# Nanobody substitutions at the interface with ribosomal protein bS6

The target is the small ribosomal subunit protein bS6 from Bacillota.

Target sequence: MTYESVIIFSPQLDEEALENAINRVQEVIKNGEGEIIKADRWGKRRLAYEIKDFTEGYYLLVEMNAPSSAVQELDRVLRISDDVIRHMIIRLNT

Starting nanobody, numbered sequentially like the target: DVQLQESGGGLVQAGGSLRLSCAASGSLLSLALVGWWRQAPGKEREFVARINSSGDRRLADSVKGRFTISIDSAENTLALQMNRLKPEDTAVYYCFAFGADEYWGQGTQVTVSS

Computed backbone of the complex, before any changes:
């Protein structure tokens, strides 16, 4: 299954914390037997609306081939992460 | 808060074309992702196409080569051009946006007859 995730990280992360947060995303996917196709760092961008009192965020786009169980685990990890202010996951094989 | 309204659905014969439009109350270009999902009776809502904030387009494998997604920034509308329609494309088509929250339109029915 091919999936895409858009992840918006807290703008308060310094460079090392952001790198660690991005690596954790990749590790969750790989540990669930997923393969990362593409990981695009869009950098710090303005948000259309304020999210949790932020007007900016660091954007990451990840495209992956993964079983649905790995994607469910990624979704769970992103929901509880203090570093992530918003995320979504799209199944592209339709 | 973003309000989305679809238009352009209807009945068309197989092989035909339709163009869907989605009007938005907020700037589409400032959102992380805008796109189209569809839901056929008795099925889960499924991805059709999206444009992300860098302007990159992605379409579902089932519609590649037949559908085209675009934004008219002057009109602040998202469009889905659907060509060579098949009965399998019959569904309610929803405009979707992602940013501060997930925003869905109310849907527009597309029916493709054989």
């Amino acid at each position: 299954m091919t999936y895409e995730s858009v992840i918006i990280f807290s703008p308060q992360l310094d460079e090392e914390a952001l790198e660690n947060a991005i690596n954790r995303v990749q590790e969750v996917i790989k540990n669930g037997e997923g393969e990362i196709i593409k990981a695009d760092r869009w950098g710090k961008r303005r948000l259309a609306y304020e999210i949790k009192d932020f007007t900016e965020g660091y954007y990451l786009l990840v495209e992956m081939n993964a079983p649905s169980s790995a994607v469910q685990e990624l979704d769970r990890v992103l929901r509880i992460s203090d570093d992530v202010i918003r995320h979504m996951i799209i199944r592209l094989n339709t | 808060d973003v309000q989305l309204q679809e238009s352009g659905g209807g009945l068309v014969q197989a092989g035909g074309s339709l163009r869907l439009s989605c009007a938005a109350s907020g700037s589409l270009l400032s959102l992380a992702l805008v796109g189209w999902w569809r839901q056929a009776p008795g099925k889960e809502r499924e991805f059709v196409a999206r444009i992300n904030s860098s302007g990159d387009r992605r379409l579902a494998d089932s519609v590649k080569g037949r559908f085209t997604i675009s934004i008219d920034s002057a009109e602040n509308t998202l469009a889905l051009q659907m060509n060579r329609l098949k009965p399998e494309d019959t569904a309610v088509y929803y405009c979707f946006a992602f940013g501060a929250d997930e925003y869905w339109g109310q849907g527009t029915q597309v029916t493709v007859s054989s």

All structures here are computed, and every binding outcome is inferred from them rather than measured.

## The CDR loops and the target's Arg45, Ala48 and Arg86

The first variant, Ser54 to Glu in CDR2 with Tyr103 to Phe in CDR3, is predicted to improve binding. Ser54 has no stable partner, whereas Glu54 forms a salt bridge with the target's Arg45. Position 103 exchanges a glancing contact with target Tyr49 for one with target Phe54. The charge pair is a plausible contributor, although neither substitution is tested alone. This variant becomes the current lead.

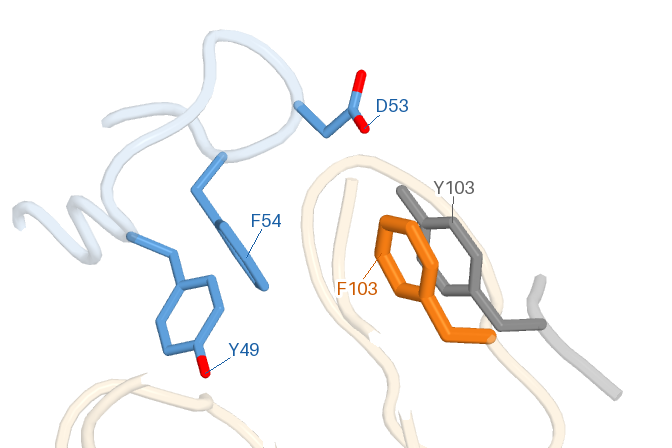
Tyr103 to Phe beside target Tyr49, Asp53 and Phe54, with the old side chain in gray, the new one in orange and target residues in blue. Dashes in these pictures mark polar contacts in a single prediction; the discussion ignores those that don't recur across predictions.

Combining Ser27 to Phe in CDR1 with Gly99 to Leu in CDR3 is predicted to impair binding severely. Phe27, replacing a serine with no steady contact, only grazes target Ala48. Leu99 keeps the glycine's backbone hydrogen bond to target Arg86 and adds packing on target Ala48 and Tyr49. However, the nanobody shifts and its Ala32 leaves target Tyr59, suggesting that the added bulk is accommodated at a cost elsewhere.

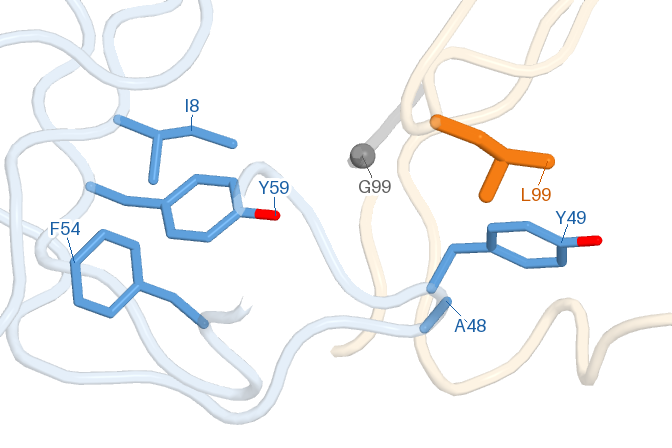
Gly99 to Leu, with target Ile8, Ala48, Tyr49, Phe54 and Tyr59.

Asp101 to Thr, in CDR3, leaves predicted binding essentially unchanged. Asp101 forms a salt bridge with target Arg86 in the starting design, but in the current lead it scarcely reaches that residue, and neither does threonine. The charge therefore appears dispensable, and the lead is retained.

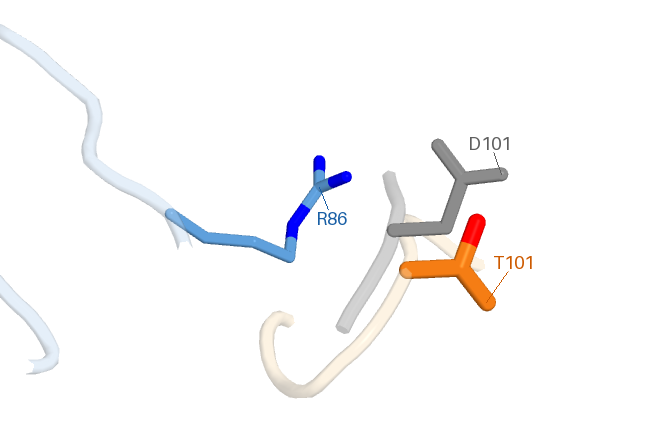
Asp101 to Thr, next to target Arg86.

Ser30 to Ala with Phe103 to Tyr is also predicted to be neutral. In CDR1, Ser30 brushes target Leu47 and Ala48, and alanine brushes only Ala48. The restored Tyr103 lies loosely against target Tyr49 instead of Phe54. Both positions are peripheral, which may explain why moving a hydroxyl group matters little.

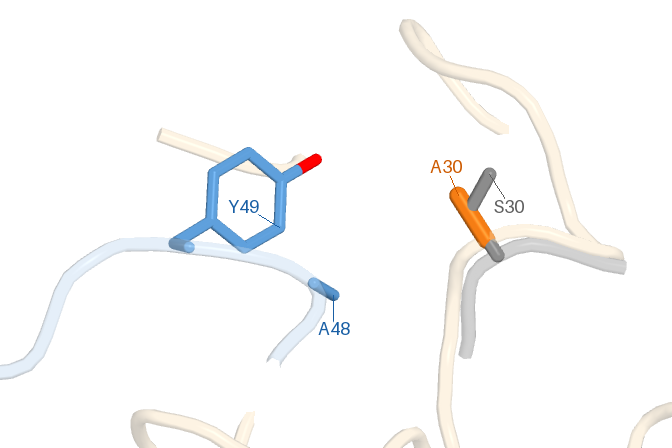
Ser30 to Ala, near target Ala48 and Tyr49.

No appreciable change in binding is predicted for Ser53 to Glu in CDR2. The serine's hydrogen bond to target Arg45 becomes a salt bridge, but the neighboring Glu54 already pairs with that arginine in the lead, so another acid may add little. Framework residues Trp37 and Glu46 also lose their packing on target Ile90 and Thr94, respectively.

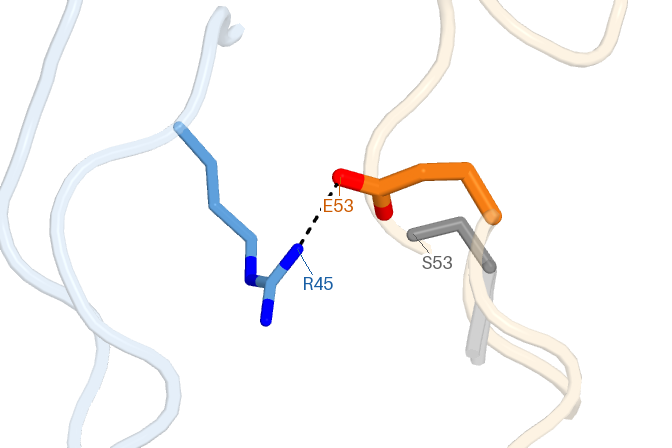
Ser53 to Glu, with target Arg45.

With Gly99 to Asp and Phe103 to Tyr, predicted binding stays about level. In place of the glycine's backbone bond to target Arg86, Asp99 packs on target Ala48 and Tyr59 and hydrogen bonds to the backbone of the former and to the latter. Tyr103 moves from the edge of target Phe54 to pack on Tyr49. The pose shifts, and framework Asp61 loses its hydrogen bonds to target Leu92 and Asn93, possibly offsetting the gains. The lead stays the same.

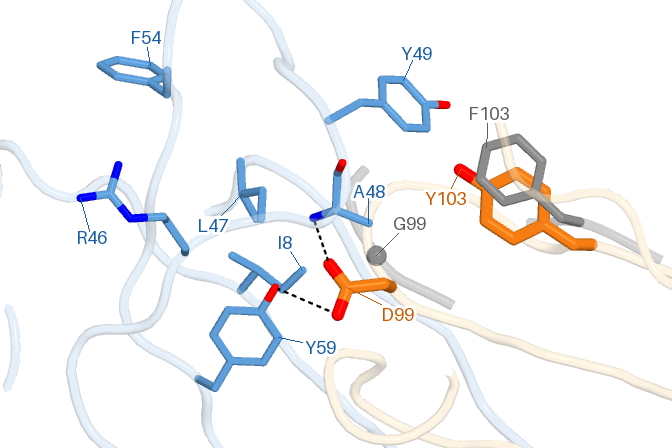
Gly99 to Asp and Phe103 to Tyr, with target residues including Ala48, Tyr49, Phe54 and Tyr59.

## CDR3 and the target's strands

Phe98 to Arg is predicted to impair binding severely. In the lead, this CDR3 ring rests on the target's Val6, Ile8, Arg86, His87 and Met88, whereas the variant yields no reliable bound structure. A charged side chain is probably ill suited to this partly hydrophobic surface, particularly beside the like charge of target Arg86.

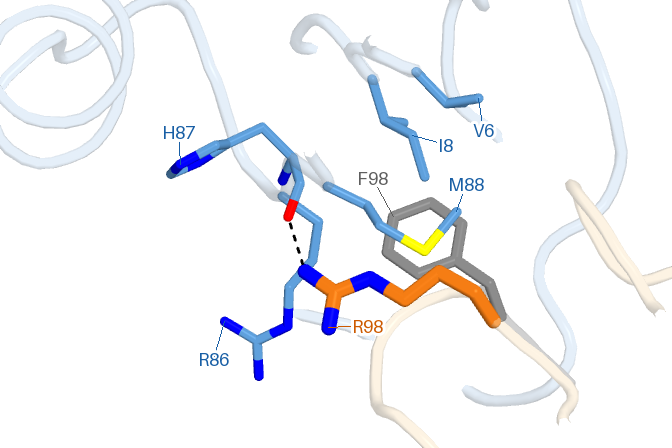
Phe98 to Arg, with target Val6, Ile8, Arg86, His87 and Met88.

A large loss of binding is likewise predicted for Ser27 to Val, Arg50 to Asn and Phe98 to Met together. Again the nanobody cannot be placed with confidence. Ser27 has no regular partner to lose, but Arg50 in CDR2 normally forms a salt bridge with target Glu4 and packs on target Trp42. Asparagine lacks that charge and reach, and methionine lacks the flat ring of Phe98. Either loss could be responsible.

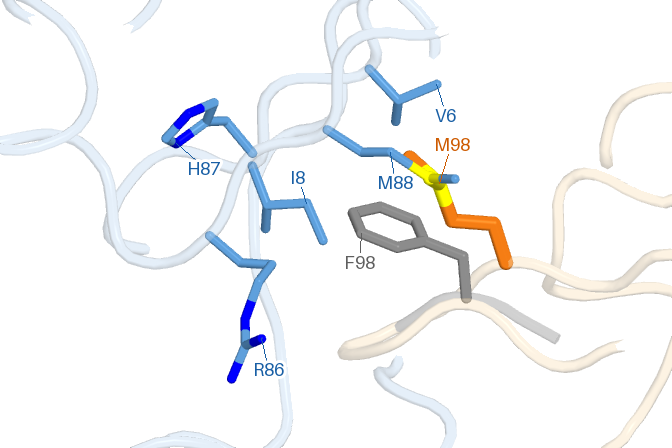
Phe98 to Met, with target Val6, Ile8, Arg86, His87 and Met88.

Asp101 to Ser with Phe103 to Tyr has little predicted effect on binding. Serine, like aspartate, only skims target Arg86, while the ring at 103 trades a marginal contact with target Phe54 for one with target Asp53. This end of CDR3 again appears tolerant.

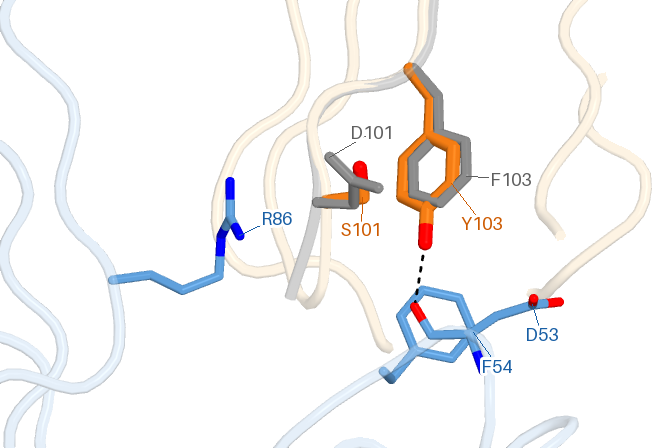
Asp101 to Ser and Phe103 to Tyr, with target Asp53, Phe54 and Arg86.

## CDR1, CDR2 and the surface around target Trp42

Leu31 to Ile with Asn52 to Lys is predicted to impair binding. Position 31, in CDR1, switches its packing from target Phe54 to Tyr49. In CDR2, Lys52 keeps the asparagine's contact with target Trp42, reaches target Leu61 and forms a salt bridge with target Asp40. Meanwhile, binder Leu33 loses its contact with that tryptophan. The longer side chain may disturb nearby packing, but the isoleucine could also be responsible.

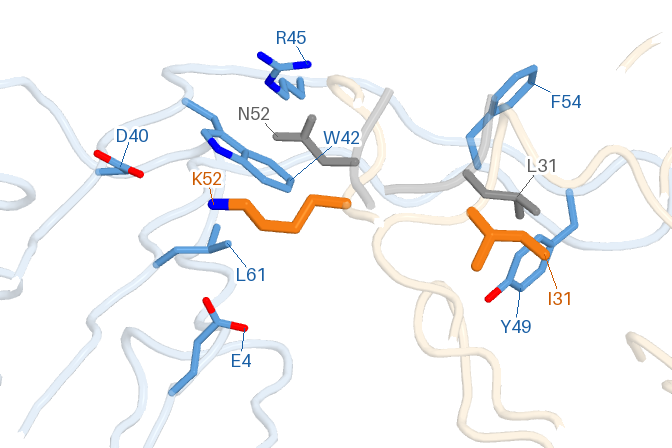
Asn52 to Lys and Leu31 to Ile, with target residues including Asp40, Trp42, Tyr49, Phe54 and Leu61.

The combination of Ser27 to Ala, Ser30 to Lys and Asp56 to Glu is predicted to impair binding too. Ala27 gains only a faint contact with target Ala48, and Lys30 brushes the positively charged target Arg45 rather than Leu47 and Ala48. In CDR2, Glu56 adds packing and a hydrogen bond to target Trp42 but, like Asp56, sits close to target Asp40. Repulsion between like charges may contribute. Neither this variant nor the previous one is carried forward.

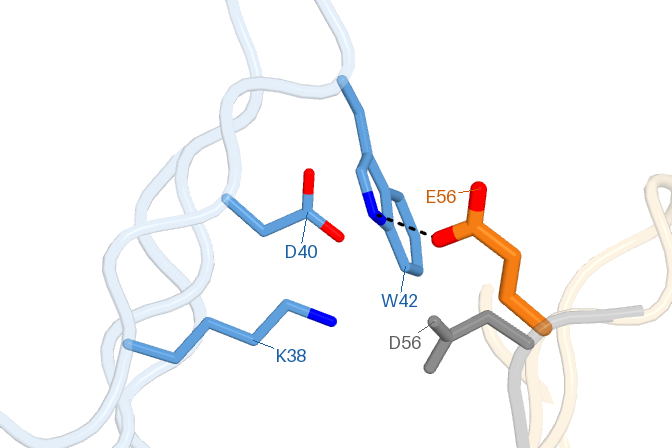
Asp56 to Glu, with target Lys38, Asp40 and Trp42.

Predicted binding improves with Asn52 to Thr and Ser53 to Ala. Thr52 packs on target Trp42 as asparagine does, while Ala53 gives up the serine's hydrogen bond to target Arg45 and lightly touches target Trp42 and Leu47. Binder Glu54 now packs on the tryptophan too, and binder Asp56 is no longer close to target Asp40. Compact, less polar side chains may let CDR2 settle against the indole ring. Both substitutions enter the current lead.

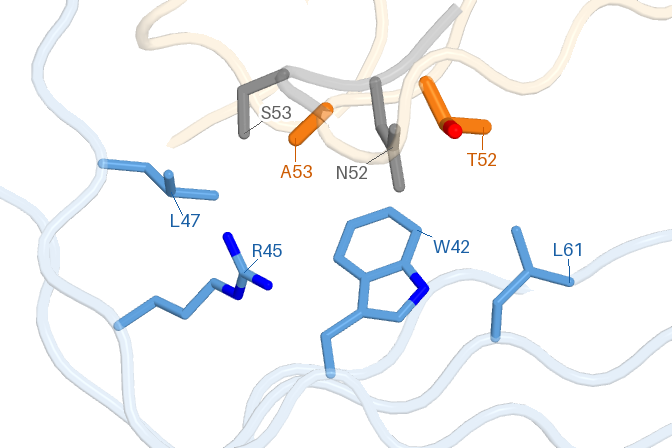
Asn52 to Thr and Ser53 to Ala, with target Trp42, Arg45, Leu47 and Leu61.

## The target loop from Leu47 to Ile51

On this background, Gly99 to Asp alone is predicted to improve binding, and it joins the lead. Gly99 here makes only slight contacts, with target Ile8, Tyr49, Thr55 and Arg86. Asp99 packs on target Ala48 and Tyr59, hydrogen bonding to the Ala48 backbone and to Tyr59. Binder Ala100 also reaches target Ile51, although binder Val2 and Leu31 leave target Tyr49. The short carboxylate seems well matched to these polar groups. Its earlier neutral result came with Tyr103 and a different CDR2, so the benefit appears to depend on context.

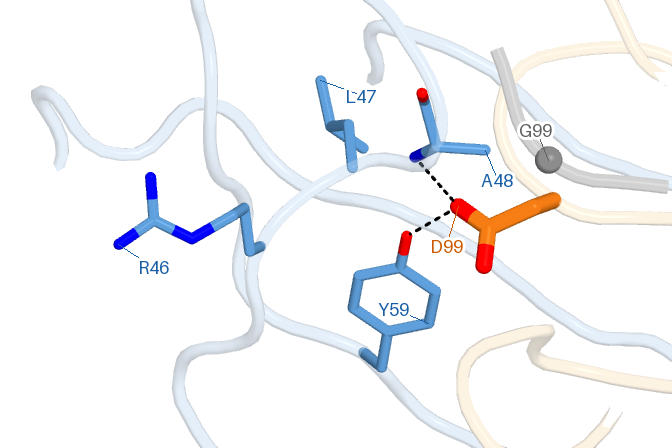
Gly99 to Asp, with target Arg46, Leu47, Ala48 and Tyr59.

Ala100 to Thr is predicted to bind about as well as the current lead and is not adopted. Threonine preserves the packing on target Tyr49 and Ile51 and the backbone hydrogen bond to target Arg86, and it adds contact with target Leu47. That gain may be balanced by binder Phe98 leaving target Ile8, and framework Phe47 and Ala60 leaving target Thr94.

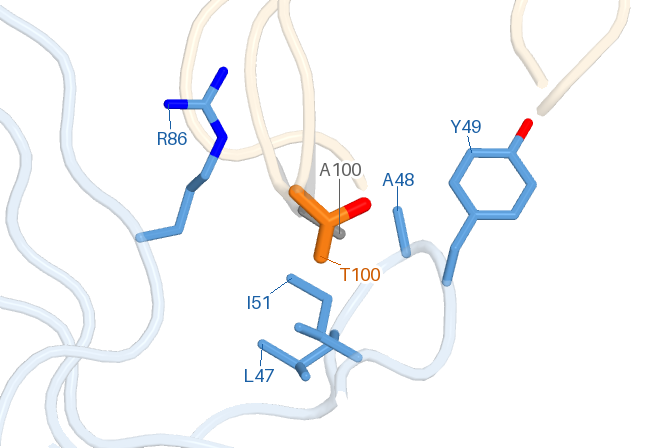
Ala100 to Thr, with target Leu47, Ala48, Tyr49, Ile51 and Arg86.

Together, Leu31 to Met, Glu54 to Val and Ala100 to Thr are predicted to improve binding. Met31 packs on target Ala48, which leucine only grazes. Val54 takes over the glutamate's contact with target Trp42, offering a nonpolar side chain to the ring. Thr100 packs on target Leu47 in place of Tyr49, keeping the Ile51 contact and the backbone bond to Arg86. Since threonine alone is neutral, the gain probably involves position 31, position 54 or the combination. All three are carried into the current lead.

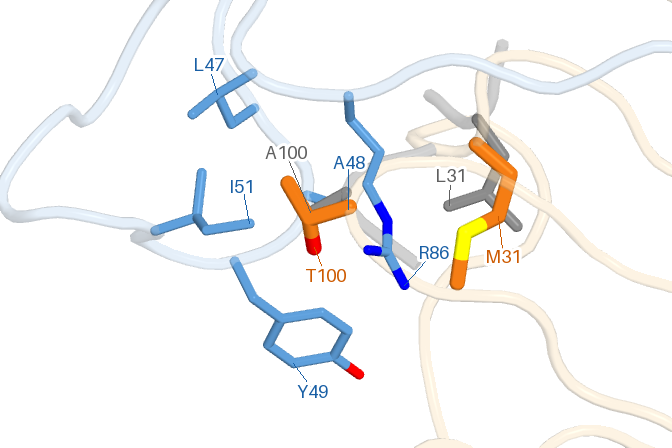
Ala100 to Thr and Leu31 to Met, with target Leu47, Ala48, Tyr49, Ile51 and Arg86.

## The acidic patch and neighboring CDR contacts

Arg50 to His with Asp99 to Trp is predicted to impair binding sharply. Arg50 in the lead forms salt bridges with target Glu4 and Glu63, whereas the shorter, mostly uncharged histidine only hydrogen bonds to Glu4. Trp99 packs on target Leu47 and Ala48 and bonds to the backbone of target Arg46, but loses the aspartate's hydrogen bonds to Ala48 and Tyr59. Either loss of polar pairing could account for the result.

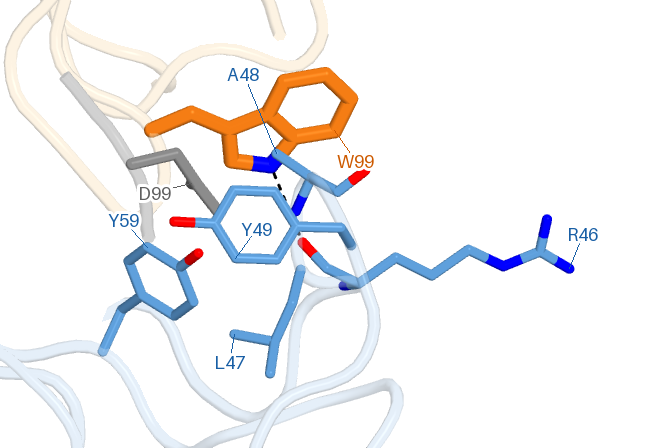
Asp99 to Trp, with target Arg46, Leu47, Ala48, Tyr49 and Tyr59.

For Arg50 to Lys with Thr52 to Trp, the predicted impairment is also large. Lysine keeps the salt bridge to target Glu4 and packs on target Leu92, but no longer pairs with Glu63. Trp52 extends beyond the threonine's contact with target Trp42 to Val6, Leu60 and Leu61, and hydrogen bonds to target Asp40. However, binder Val54 loses target Trp42 and binder Phe98 loses target His87, suggesting that the large ring may displace established contacts.

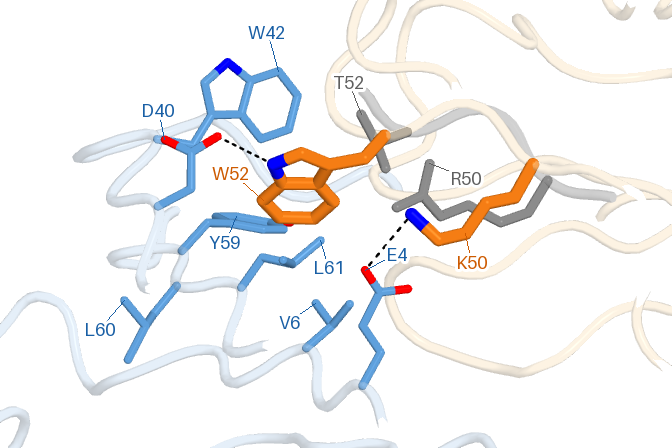
Thr52 to Trp and Arg50 to Lys, with target residues including Glu4, Val6, Asp40, Trp42 and Leu61.

Thr100 to Glu is predicted to impair binding, and the lead is kept. Glutamate retains the backbone bond to target Arg86 and the packing on Ile51, but exchanges target Leu47 for Tyr49. It forms no salt bridge, so its charge probably sits uncompensated among hydrophobic residues that accept alanine or threonine.

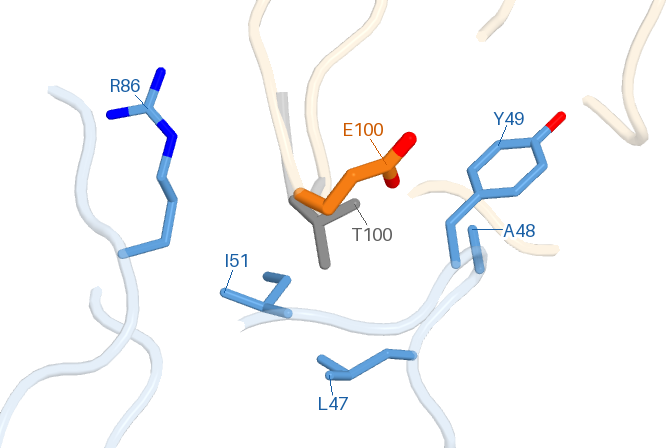
Thr100 to Glu, with target Leu47, Ala48, Tyr49, Ile51 and Arg86.

Pairing Thr52 to Asp with Phe103 to Tyr is predicted to impair binding greatly. Asp52 still packs on target Trp42, and Tyr103 firms up a slight contact with target Tyr49, so the contacts alone do not explain the loss. Because Tyr103 appears in several neutral variants, the likelier cause is a carboxylate held against the indole ring, near target Asp40.

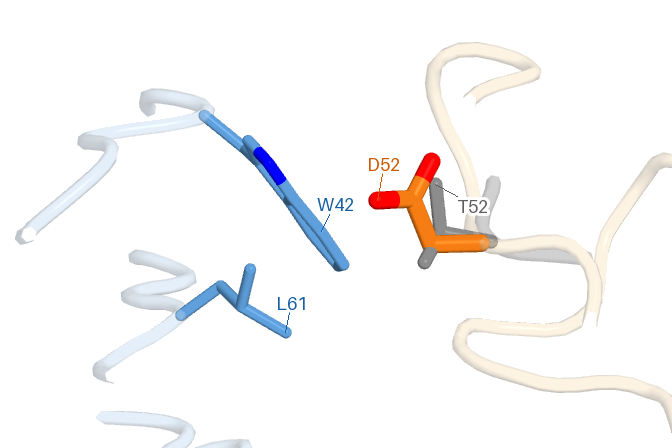
Thr52 to Asp, with target Trp42 and Leu61.

## What bS6 favors in a binder

The best design overall carries Met31, Thr52, Ala53, Val54, Asp99, Thr100 and Phe103. It is predicted to bind far better than the starting nanobody, with a confidently modelled interface.

Its sequence is: DVQLQESGGGLVQAGGSLRLSCAASGSLLSMALVGWWRQAPGKEREFVARITAVGDRRLADSVKGRFTISIDSAENTLALQMNRLKPEDTAVYYCFAFDTDEFWGQGTQVTVSS

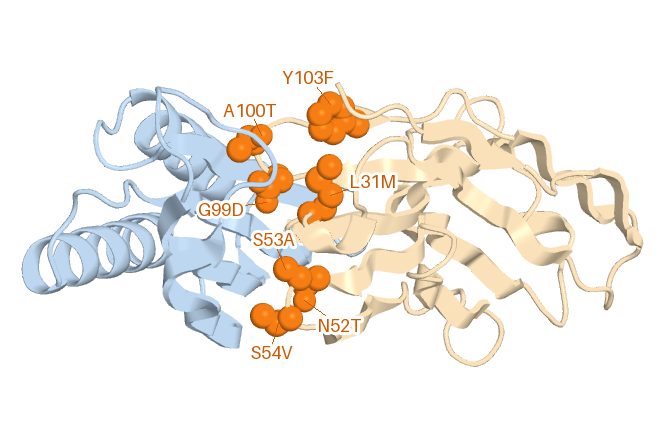
The whole complex, with the target in pale blue, the binder in pale orange and side chains that differ from the start as orange spheres.

On the target's strands, the predictions favor keeping binder Phe98 against Val6, Arg86, His87 and Met88. Alongside it, binder Phe96 covers target Met88, and framework Trp37 and Phe47 cover target Ile90. The target's Glu4 and Glu63 suit binder Arg50, with binder Arg58 also pairing with Glu63. Every variant that replaces Arg50 fares far worse, although each carries another substitution.

Around target Trp42, compact, uncharged residues are favored at binder positions 52 to 54. The target's Ala48 and Tyr59 suit a short hydrogen-bond acceptor at binder position 99, with Met31 and Ala32 packing nearby. Binder position 100 is best kept small and neutral beside target Leu47 and Ile51, while positions 101 and 103 tolerate modest changes.

The predictions disfavor arginine at binder position 98 and glutamate at 100. On the weaker evidence of combined substitutions, they also disfavor charge or bulk at 52 and large hydrophobic residues at 99. An added contact or salt bridge does not by itself improve predicted binding, especially when established contacts are lost with it.